Mutating a minibinder against a TACK group PIN domain protein

The target, a PIN domain-containing protein from the TACK group, possibly one domain of it: MLEDRYIILDTSFLMALSEKKSISLDDLFRLYPKAKLVTTKSVISEIKGHLDGKRRSQARISLEIVERYNIGIFEDYDGSADEDVLKLSKELGKGAVVVTFDLELKERLLDLGIPVIYLRAGKKLVFEDPLRLSKED

The starting binder, 75 residues long: MTEEERQEEEDERFLRKFYRLAPILAEKFEAAGVTGFSPRVEIADDGRLVGGPQTKDPSNEEFRRILEEFVAENQ

This is the structural model for those sequences.
């Protein structure tokens, strides 16, 4: 029986998709195949907060991508976008990978033993799996 | 077979090998007291998946020796 796989998308990644032509959702599936794309309500709210600002075009395109690709939205969290992504990754377990371009969030996830897809040298997506799970108990 | 199907087959073969070998290599590093590494995969400039362990201290001779020996054994 195959374990369910999830790629959790954060705000920094979603907003970057409209801006960086070298980054695509297809690359995520090459690095972590057969996964469902998901995010949180707080990430969506953070993107919507940009609709009235200088990044409104990126925000609008990001929201269109979420709808077009039927990205699942988990609504059971009420923290910041970063905190909710962390909580979701822990709840989804070993099948979950987080995609983020935020260096601080990346390092927190790796320290917790959670696999991450991130951007190296401004151009290349990298999948990193610590293989050592965080100390839970 | 199309180019896309060939790439998908190569990706599947790479990832299967990567996930099979990575924990074995991790045990060898752990037994030698080598820390500060993690496996990584990326898409190279030629479009193929590439990867292997990365370390914060690439000058560590024990890390390099173990890795080189492991690669030679699993060609």
């Amino acid at each position: 029986m195959l374990e369910d796989r999830y790629i959790i998308l954060d705000t920094s990644f979603l907003m970057a998709l409209s801006e960086k032509k070298s980054i695509s959702l297809d690359d995520l599936f090459r690095l972590y195949p057969k996964a469902k794309l998901v995010t949180t309500k707080s990430v969506i709210s953070e993107i919507k907060g940009h609709l009235d600002g200088k990044r409104r075009s990126q925000a609008r395109i990001s929201l269109e991508i979420v709808e077009r690709y039927n990205i699942g939205i988990f609504e059971d969290y009420d923290g910041s976008a970063d905190e909710d992504v962390l909580k979701l990754s822990k709840e989804l377990g070993k099948g979950a990978v987080v995609v983020t371009f935020d260096l601080e969030l990346k390092e927190r996830l790796l320290d917790l033993g959670i696999p991450v897809i991130y951007l190296r040298a401004g151009k290349k997506l990298v999948f990193e799996d610590p293989l050592r799970l965080s100390k839970e108990d | 077979m199309t180019e896309e199907e060939r790439q998908e087959e190569e990706d599947e073969r790479f990832l299967r090998k990567f996930y099979r070998l990575a924990p074995i290599l991790a045990e060898k590093f752990e037994a030698a007291g080598v820390t500060g590494f993690s496996p990584r995969v990326e898409i190279a400039d030629d479009g193929r998946l590439v990867g292997g362990p990365q370390t914060k201290d690439p000058s560590n001779e024990e890390f390099r020796r173990i890795l080189e020996e492991f690669v030679a054994e699993n060609q």

The site had two adjoining parts. The binder's first strand paired with the target strand around Phe127 and Asp129, and formed salt bridges to target Arg120 and Lys124 through its own Glu42 and the nearby Asp45. The binder's first helix lay against target Arg30 and Pro33, with binder Asp11 bridging to that arginine.

Every structure and binding effect described here was a computational prediction, with nothing measured. A script chose the mutations and applied them to the incumbent, meaning the best design up to that point.

Trial 1. Binder Ala26 to Tyr, in the first helix, replaced a methyl group that just grazed target Leu131. This variant was predicted to underperform the incumbent by a wide margin. No reliable complex emerged, so there were no new contacts to read. Probably there was too little room for a large ring next to the target's loop.

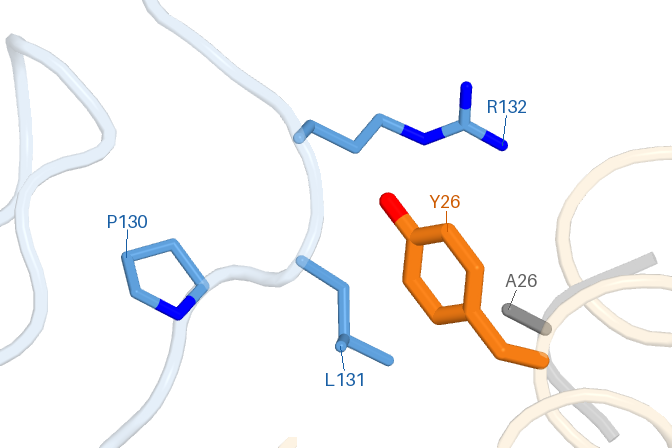
Ala26 to Tyr, overlaid on the earlier pose near target Pro130, Leu131 and Arg132, with the old side chain gray, the new one orange and the target blue. Here and below, any dashes link polar atoms that lie close in one sampled model; a bond that most other predictions lack is treated as absent in the text.

Trial 2. Binder Arg40 to Gln and Val41 to Ile both sat in the pairing strand. Arg40 had rested on target Val126 and Glu128, while Val41 had packed against Leu31 and Phe127 and shared a backbone hydrogen bond with the latter. In the prediction, the pair hurt binding badly and left the binder's position uncertain. Losing a positive charge beside Glu128 or crowding the valine's spot could each have been responsible.

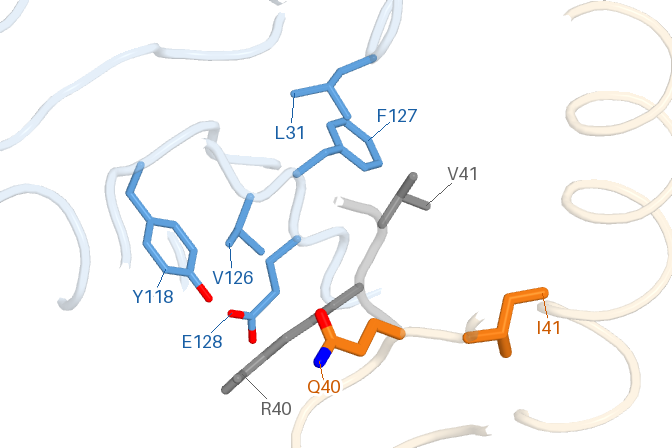
Arg40 to Gln and Val41 to Ile on the earlier pose, with target Leu31, Val126, Phe127 and Glu128.

Trial 3. Binder Glu42 to Arg and Ile43 to Arg came further along that strand. Glu42 had bridged to target Arg120 and touched Val126, and Ile43 had leaned on target Asp27 and Arg30. Of the two designs, the better predicted binder was the incumbent, by far. The variant had no trustworthy pose. Each new arginine would have faced a target arginine, making repulsion a reasonable suspect.

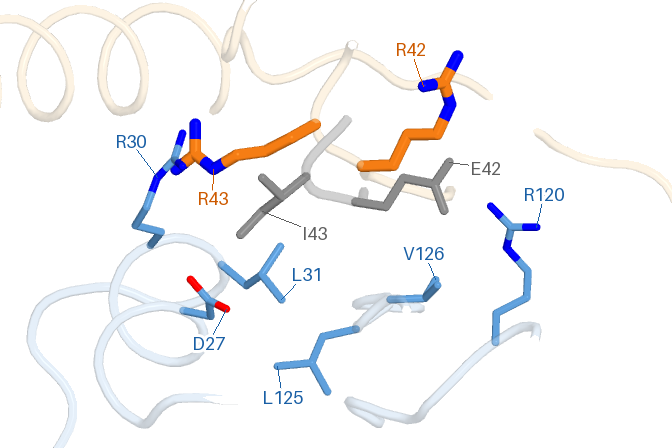
Glu42 to Arg and Ile43 to Arg on the earlier pose, near target Asp27, Arg30, Arg120 and Val126.

Trial 4. Binder Ser38 to Asn altered a strand residue hydrogen-bonded to target Glu128, and Ile43 to Asn altered the one lying on target Asp27 and Arg30. The binder carrying both fell far short of the incumbent in modelled binding and could not be placed with confidence. Asparagine offers less nonpolar surface than isoleucine and is a poorer strand former, though the serine's loss may also have mattered.

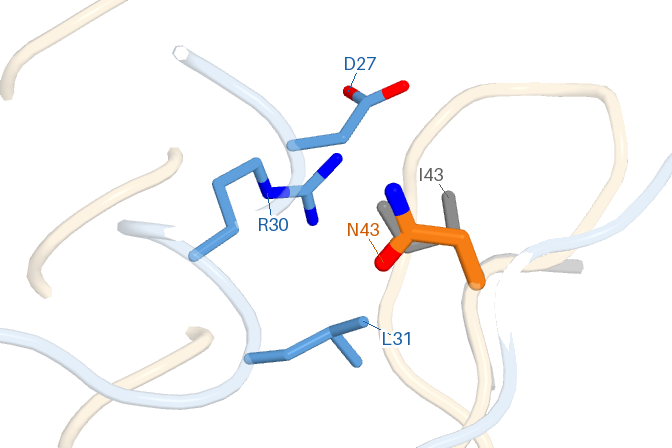
Ile43 to Asn on the earlier pose, beside target Asp27, Arg30 and Leu31.

Trial 5. The binder took Gln7 to Glu, Ile43 to Lys and Asp45 to Tyr. Helix residue Gln7 and strand residue Ile43 had both touched target Arg30, and loop residue Asp45 had paired with target Lys124. The set looked very harmful to predicted binding, with no dependable pose. It removed a salt bridge and put a positive charge near target Arg30, either of which might have been costly.

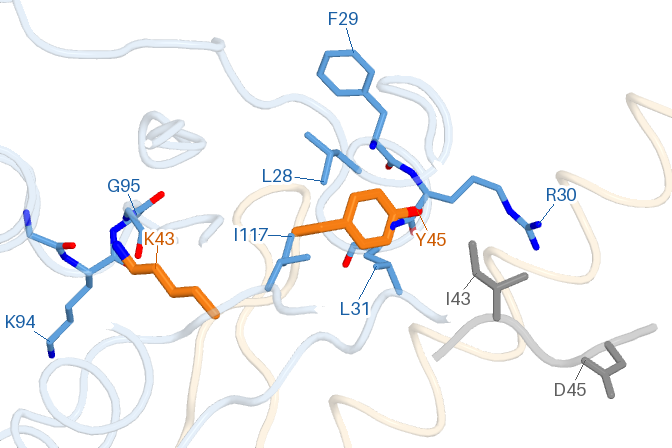
Ile43 to Lys and Asp45 to Tyr on the earlier pose, with target residues including Phe29, Arg30, Leu31 and Lys94.

Trial 6. Binder Tyr19 to Asn shortened a first-helix side chain that had only brushed target Tyr32 and Phe127. Between incumbent and variant, the prediction strongly favored the incumbent, and the variant found no convincing placement. Such light contacts did not explain so large a loss. The ring may have helped fill the edge of the interface or supported the binder's own fold.

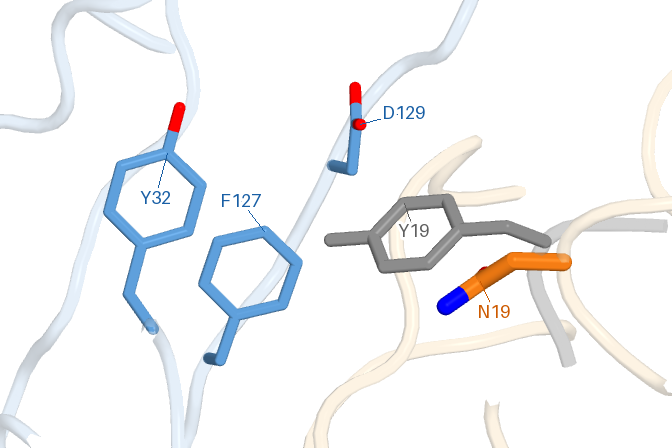
Tyr19 to Asn on the earlier pose, near target Tyr32, Phe127 and Asp129.

Trial 7. Binder Glu42 to Arg was combined with Ala44 to Arg in the same strand. The glutamate had been target Arg120's partner, and the alanine had made slight contact with target Lys124. This variant was computed to bind far less well than the incumbent, and its pose was unresolved. As in trial 3, adding positive charge opposite a basic patch was the likely problem.

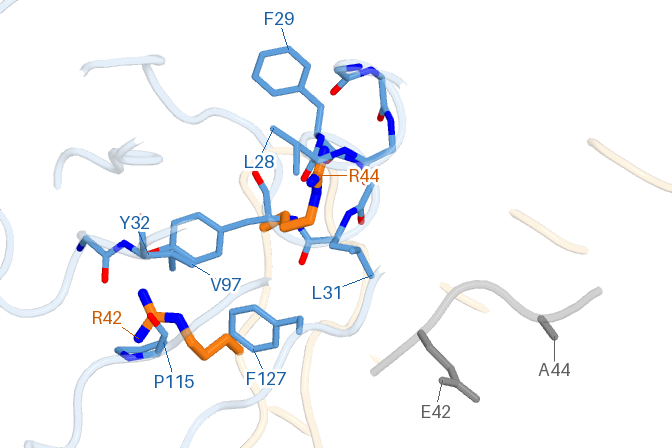
Glu42 to Arg and Ala44 to Arg on the earlier pose, with target residues including Asp27, Arg30, Leu31 and Phe127.

Trial 8. Binder Ala22 to Ile enlarged a helix residue at the fringe of target Leu131, and Pro53 to Ala changed a second-strand residue with no lasting target contact. The pair seemed to help predicted binding, and the variant became the incumbent. Ile22 still only grazed Leu131 and Ala53 made no steady contact, but binder Gln54 now lay against target Glu128. Removing the proline may have let that strand settle differently, although neither mutation was tested alone.

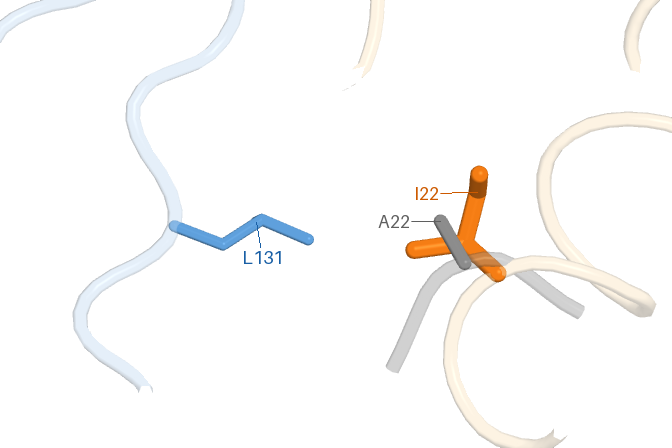
Ala22 to Ile beside target Leu131.

Trial 9. Binder Ala26 to Ile and Glu42 to Phe changed a helix residue now packed on target Leu133 and the strand residue that engaged Arg120 and Val126. Of the two designs, the incumbent was much the better predicted binder, and the variant lacked a credible pose. Extra bulk at 26 echoed trial 1, while phenylalanine could not replace the salt bridge. Both were plausible causes.

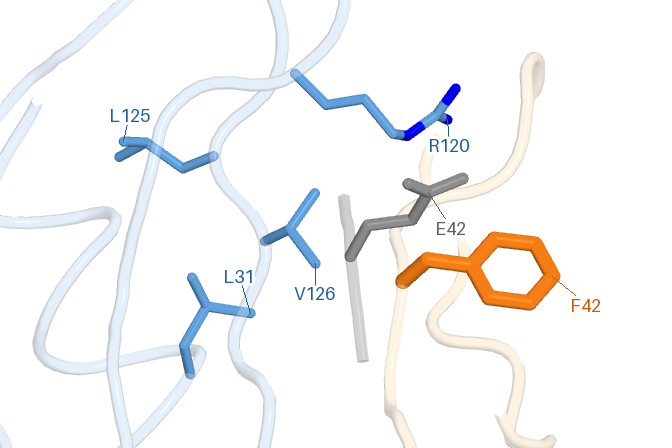
Glu42 to Phe on the earlier pose, near target Leu31, Arg120, Leu125 and Val126.

Trial 10. Binder Glu30 to Arg reversed the charge of a first-helix residue that had no consistent target contact. This variant outperformed the incumbent in predicted binding and took its place. The arginine packed on target Ser134. Binder Thr35 and Phe37 gained backbone hydrogen bonds to target Leu133 and Leu131 respectively, and Phe37 also packed on Leu131, while binder Arg40 lost its packing on Glu128. A long, positive side chain may have drawn in the target's tail, which ends in acidic residues.

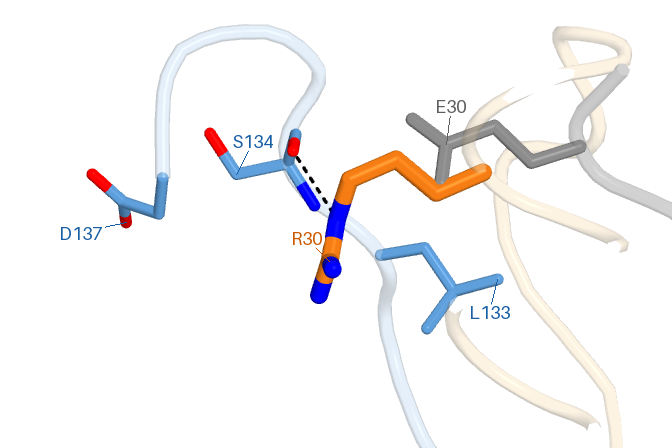
Glu30 to Arg with target Leu133, Ser134 and Asp137.

Trial 11. Binder Lys17 to Arg swapped one basic residue for another at a helix position without steady target contact. It seemed neutral for predicted binding, so the incumbent stayed. The arginine did not engage the target either, as one would expect of a conservative change away from the interface.

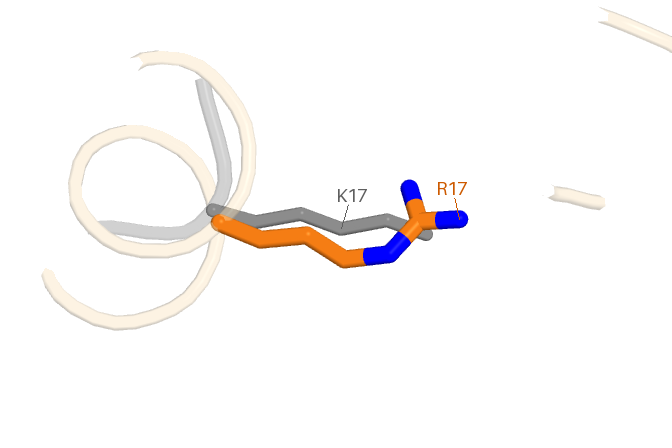
Lys17 to Arg, with no target residue close enough to be drawn.

Trial 12. The binder received Glu27 to Arg, Pro39 to Phe and Gly47 to Asn. Helix residue Glu27 had no regular target contact. Pro39, in the first strand, had a backbone hydrogen bond to target Asp129 and packed on Leu131, and Gly47, in the second, bonded through its backbone to target Arg30. The better predicted binder was the incumbent, by a long way. With no reliable pose, the cause was unclear, though crowding at 39 and lost glycine flexibility at 47 were candidates.

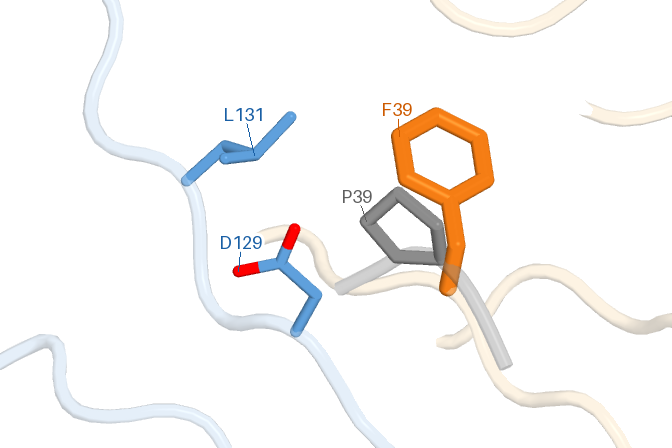
Pro39 to Phe on the earlier pose, beside target Asp129 and Leu131.

Trial 13. Binder Gln54 to Arg changed a second-strand residue that packed on target Glu128 and hydrogen-bonded to it. The variant roughly matched the incumbent in modelled binding and was not kept. Arg54 formed a salt bridge with Glu128, and binder Arg40 regained its packing there. Trading one exposed polar interaction for another apparently brought little net benefit.

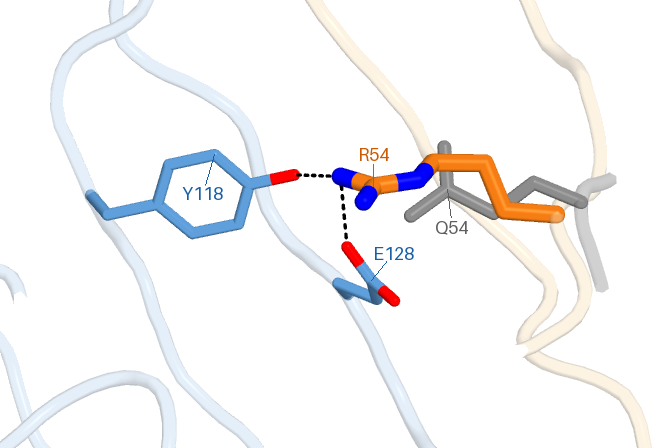
Gln54 to Arg with target Tyr118 and Glu128.

Trial 14. Binder Pro39 to Phe was tried alone, at the strand position touching target Asp129 and Leu131. It appeared to hurt predicted binding severely, leaving no dependable complex. This mutation could therefore have been enough to sink trial 12. In this incumbent, the ring may have lacked space among the side chains gathered near Leu131.

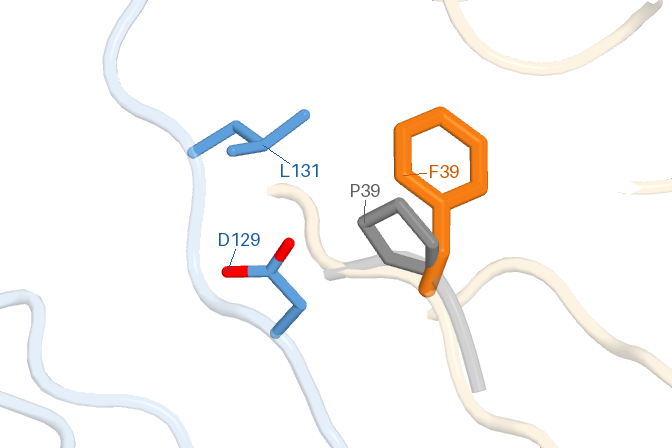
Pro39 to Phe as a single mutation on the earlier pose, with target Asp129 and Leu131.

Trial 15. Binder Phe37 to Leu trimmed a first-strand residue that packed on target Leu131 and Leu133 and made a backbone hydrogen bond to Leu131. Of the two, the incumbent was the better predicted binder. Leu37 kept that bond and the Leu133 contact but stopped packing on Leu131. Binder Thr35 lost its bond to target Leu133 and binder Gln54 let go of Glu128, although Arg40 returned to it. The broader aromatic ring probably supported the target's loop better.

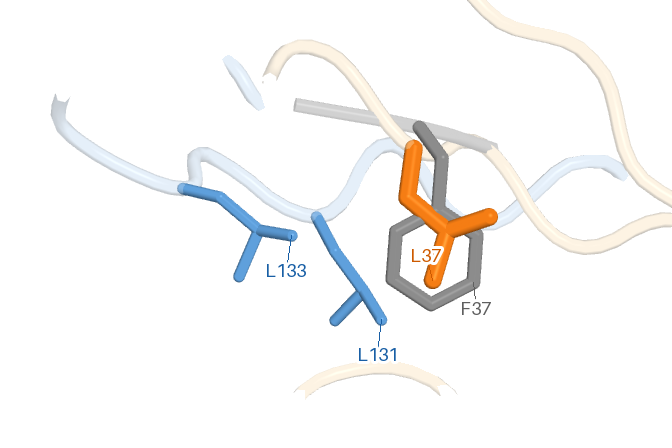
Phe37 to Leu next to target Leu131 and Leu133.

Trial 16. The binder mutations were Val34 to Met, Glu42 to Val and Ile43 to Asn. Loop residue Val34 had skimmed target Leu133, Glu42 had bridged to target Arg120, and Ile43 had packed on target Asp27 and Arg30. This variant was predicted to trail the incumbent badly and had no settled pose. Losing the salt bridge and the neighboring packing together was the likelier explanation, but the methionine's part was unknown.

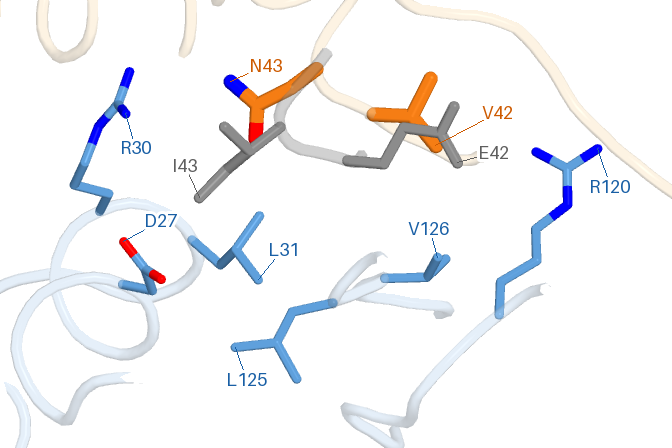
Glu42 to Val and Ile43 to Asn on the earlier pose, near target Asp27, Arg30, Arg120 and Val126.

Trial 17. Binder Ile22 to Ala came with Pro39 to Phe and Gln54 to Arg. Ile22 had grazed target Leu131, Pro39 had packed on it and bonded to Asp129, and Gln54 had engaged Glu128. The combination helped predicted binding and became the incumbent. Phe39 kept the proline's contacts, Ala22 still grazed Leu131, and Arg54 had no steady partner. Binder Ala26 gained packing on Leu131, binder Arg30 hydrogen-bonded to that leucine's backbone, and binder Arg40 bonded to target Tyr118. The backbone bonds from binder Thr35 and Phe37 disappeared, as did Phe37's packing on Leu131. Since Phe39 had fared so poorly alongside Ile22, shrinking residue 22 plausibly made room for the ring, though a contribution from Arg54 could not be excluded.

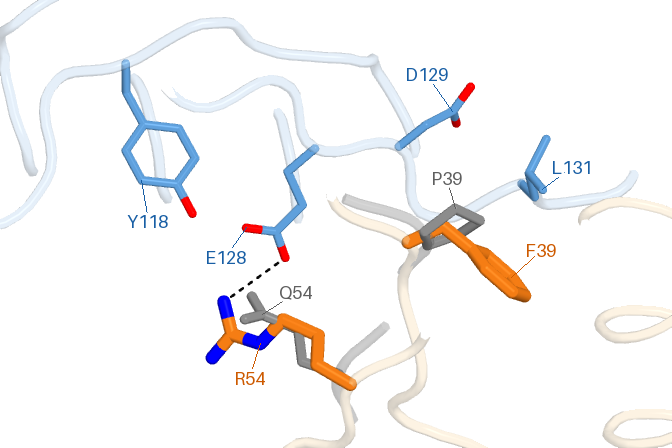
Pro39 to Phe and Gln54 to Arg with target Tyr118, Glu128, Asp129 and Leu131.

Trial 18. The binder took Arg16 to Glu, Arg30 to Glu and Phe39 to Leu. Arg16, in the helix, had no stable target contact. Binder Arg30 had bonded to target Leu131's backbone and packed on Leu133, and Phe39 had contacted Asp129 and Leu131. The better predicted binder was the incumbent. Glu16 stayed clear of the target and Leu39 kept its predecessor's contacts, but Glu30 retained only the Leu133 packing. Binder Phe37 replaced Ala26 against Leu131. Glutamate cannot donate the hydrogen bond that arginine had, which fitted trial 10, although the smaller residue at 39 may have contributed.

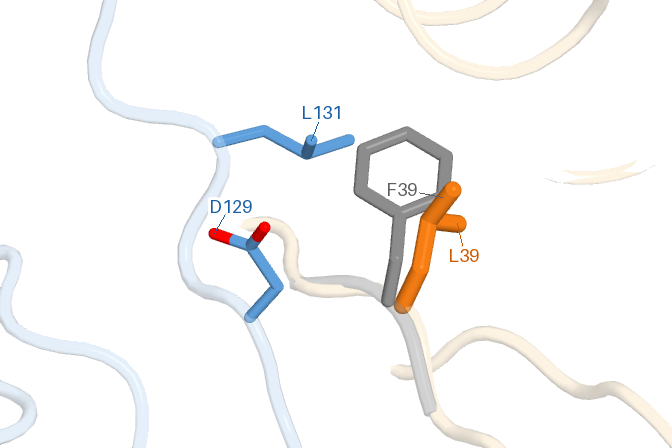
Phe39 to Leu beside target Asp129 and Leu131.

Trial 19. Binder Leu15 to Arg and Leu49 to Arg changed a helix residue packed on target Pro33 and a second-strand residue lightly touching target Arg30 and Leu31. This variant greatly underperformed the incumbent in predicted binding. Arg15 still lay on Pro33, and Arg49 hydrogen-bonded to the backbone of target Arg30 but came close to its positive charge. Binder Ile43 took over from Val41 against Leu31, while binder Ala26 and Arg40 lost their packing on Leu131 and Glu128 respectively. Repulsion and the loss of two hydrophobic side chains probably outweighed the new bond.

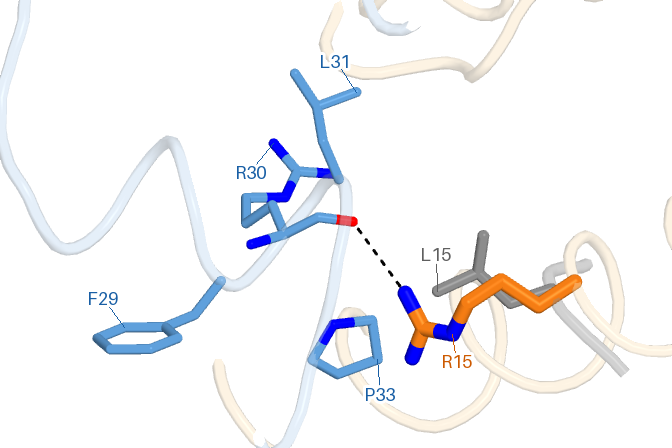
Leu15 to Arg near target Phe29, Arg30, Leu31 and Pro33.

The best design overall came from trial 17. It was predicted to bind far better than the start, with a confidently modelled interface. It carried Glu30 to Arg, Pro39 to Phe, Pro53 to Ala and Gln54 to Arg, with position 22 back at alanine.

Its sequence: MTEEERQEEEDERFLRKFYRLAPILAEKFRAAGVTGFSFRVEIADDGRLVGGARTKDPSNEEFRRILEEFVAENQ

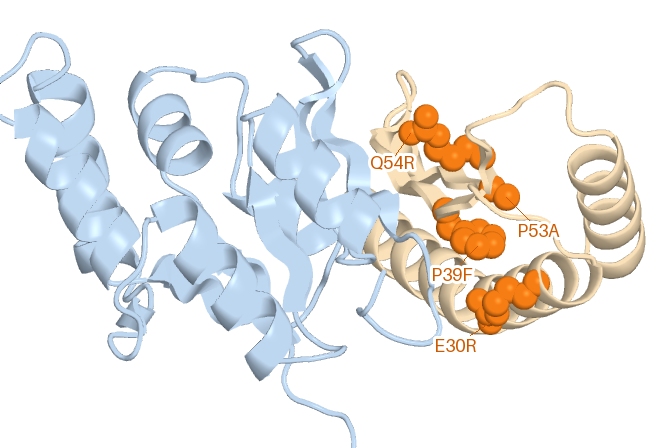
The whole final complex, with the target pale blue, the binder pale orange and the side chains that differ from the start as orange spheres.

For this target, the predictions favored a binder strand paired through positions 39 and 41 with the backbone of target Asp129 and Phe127. Along that strand, the favored binder residues were Ser38 at target Glu128, Arg40 at Glu128 and Tyr118, a compact Val41 on Leu31 and Phe127, and a hydrophobic Ile43 against Asp27 and Arg30. Acidic side chains at binder 11, 42 and 45 complemented target Arg30, Arg120 and Lys124. These positions were changed only in combinations, or not at all, so their individual worth remained uncertain.

Around target Leu131 and Leu133, the predictions favored binder Arg30, an aromatic residue at 37 and a small one at 26, with Phe39 succeeding only in the company of Ala22 and Arg54. Binder Tyr19, which ended up packed against and hydrogen-bonded to target Arg5, was also worth keeping. The things to avoid, on the computed evidence, were positive charge facing target Arg30, Arg120 or Lys124, charged or polar replacements for binder Leu15, Ile43 and Leu49, and bulk near target Leu131 without room made for it.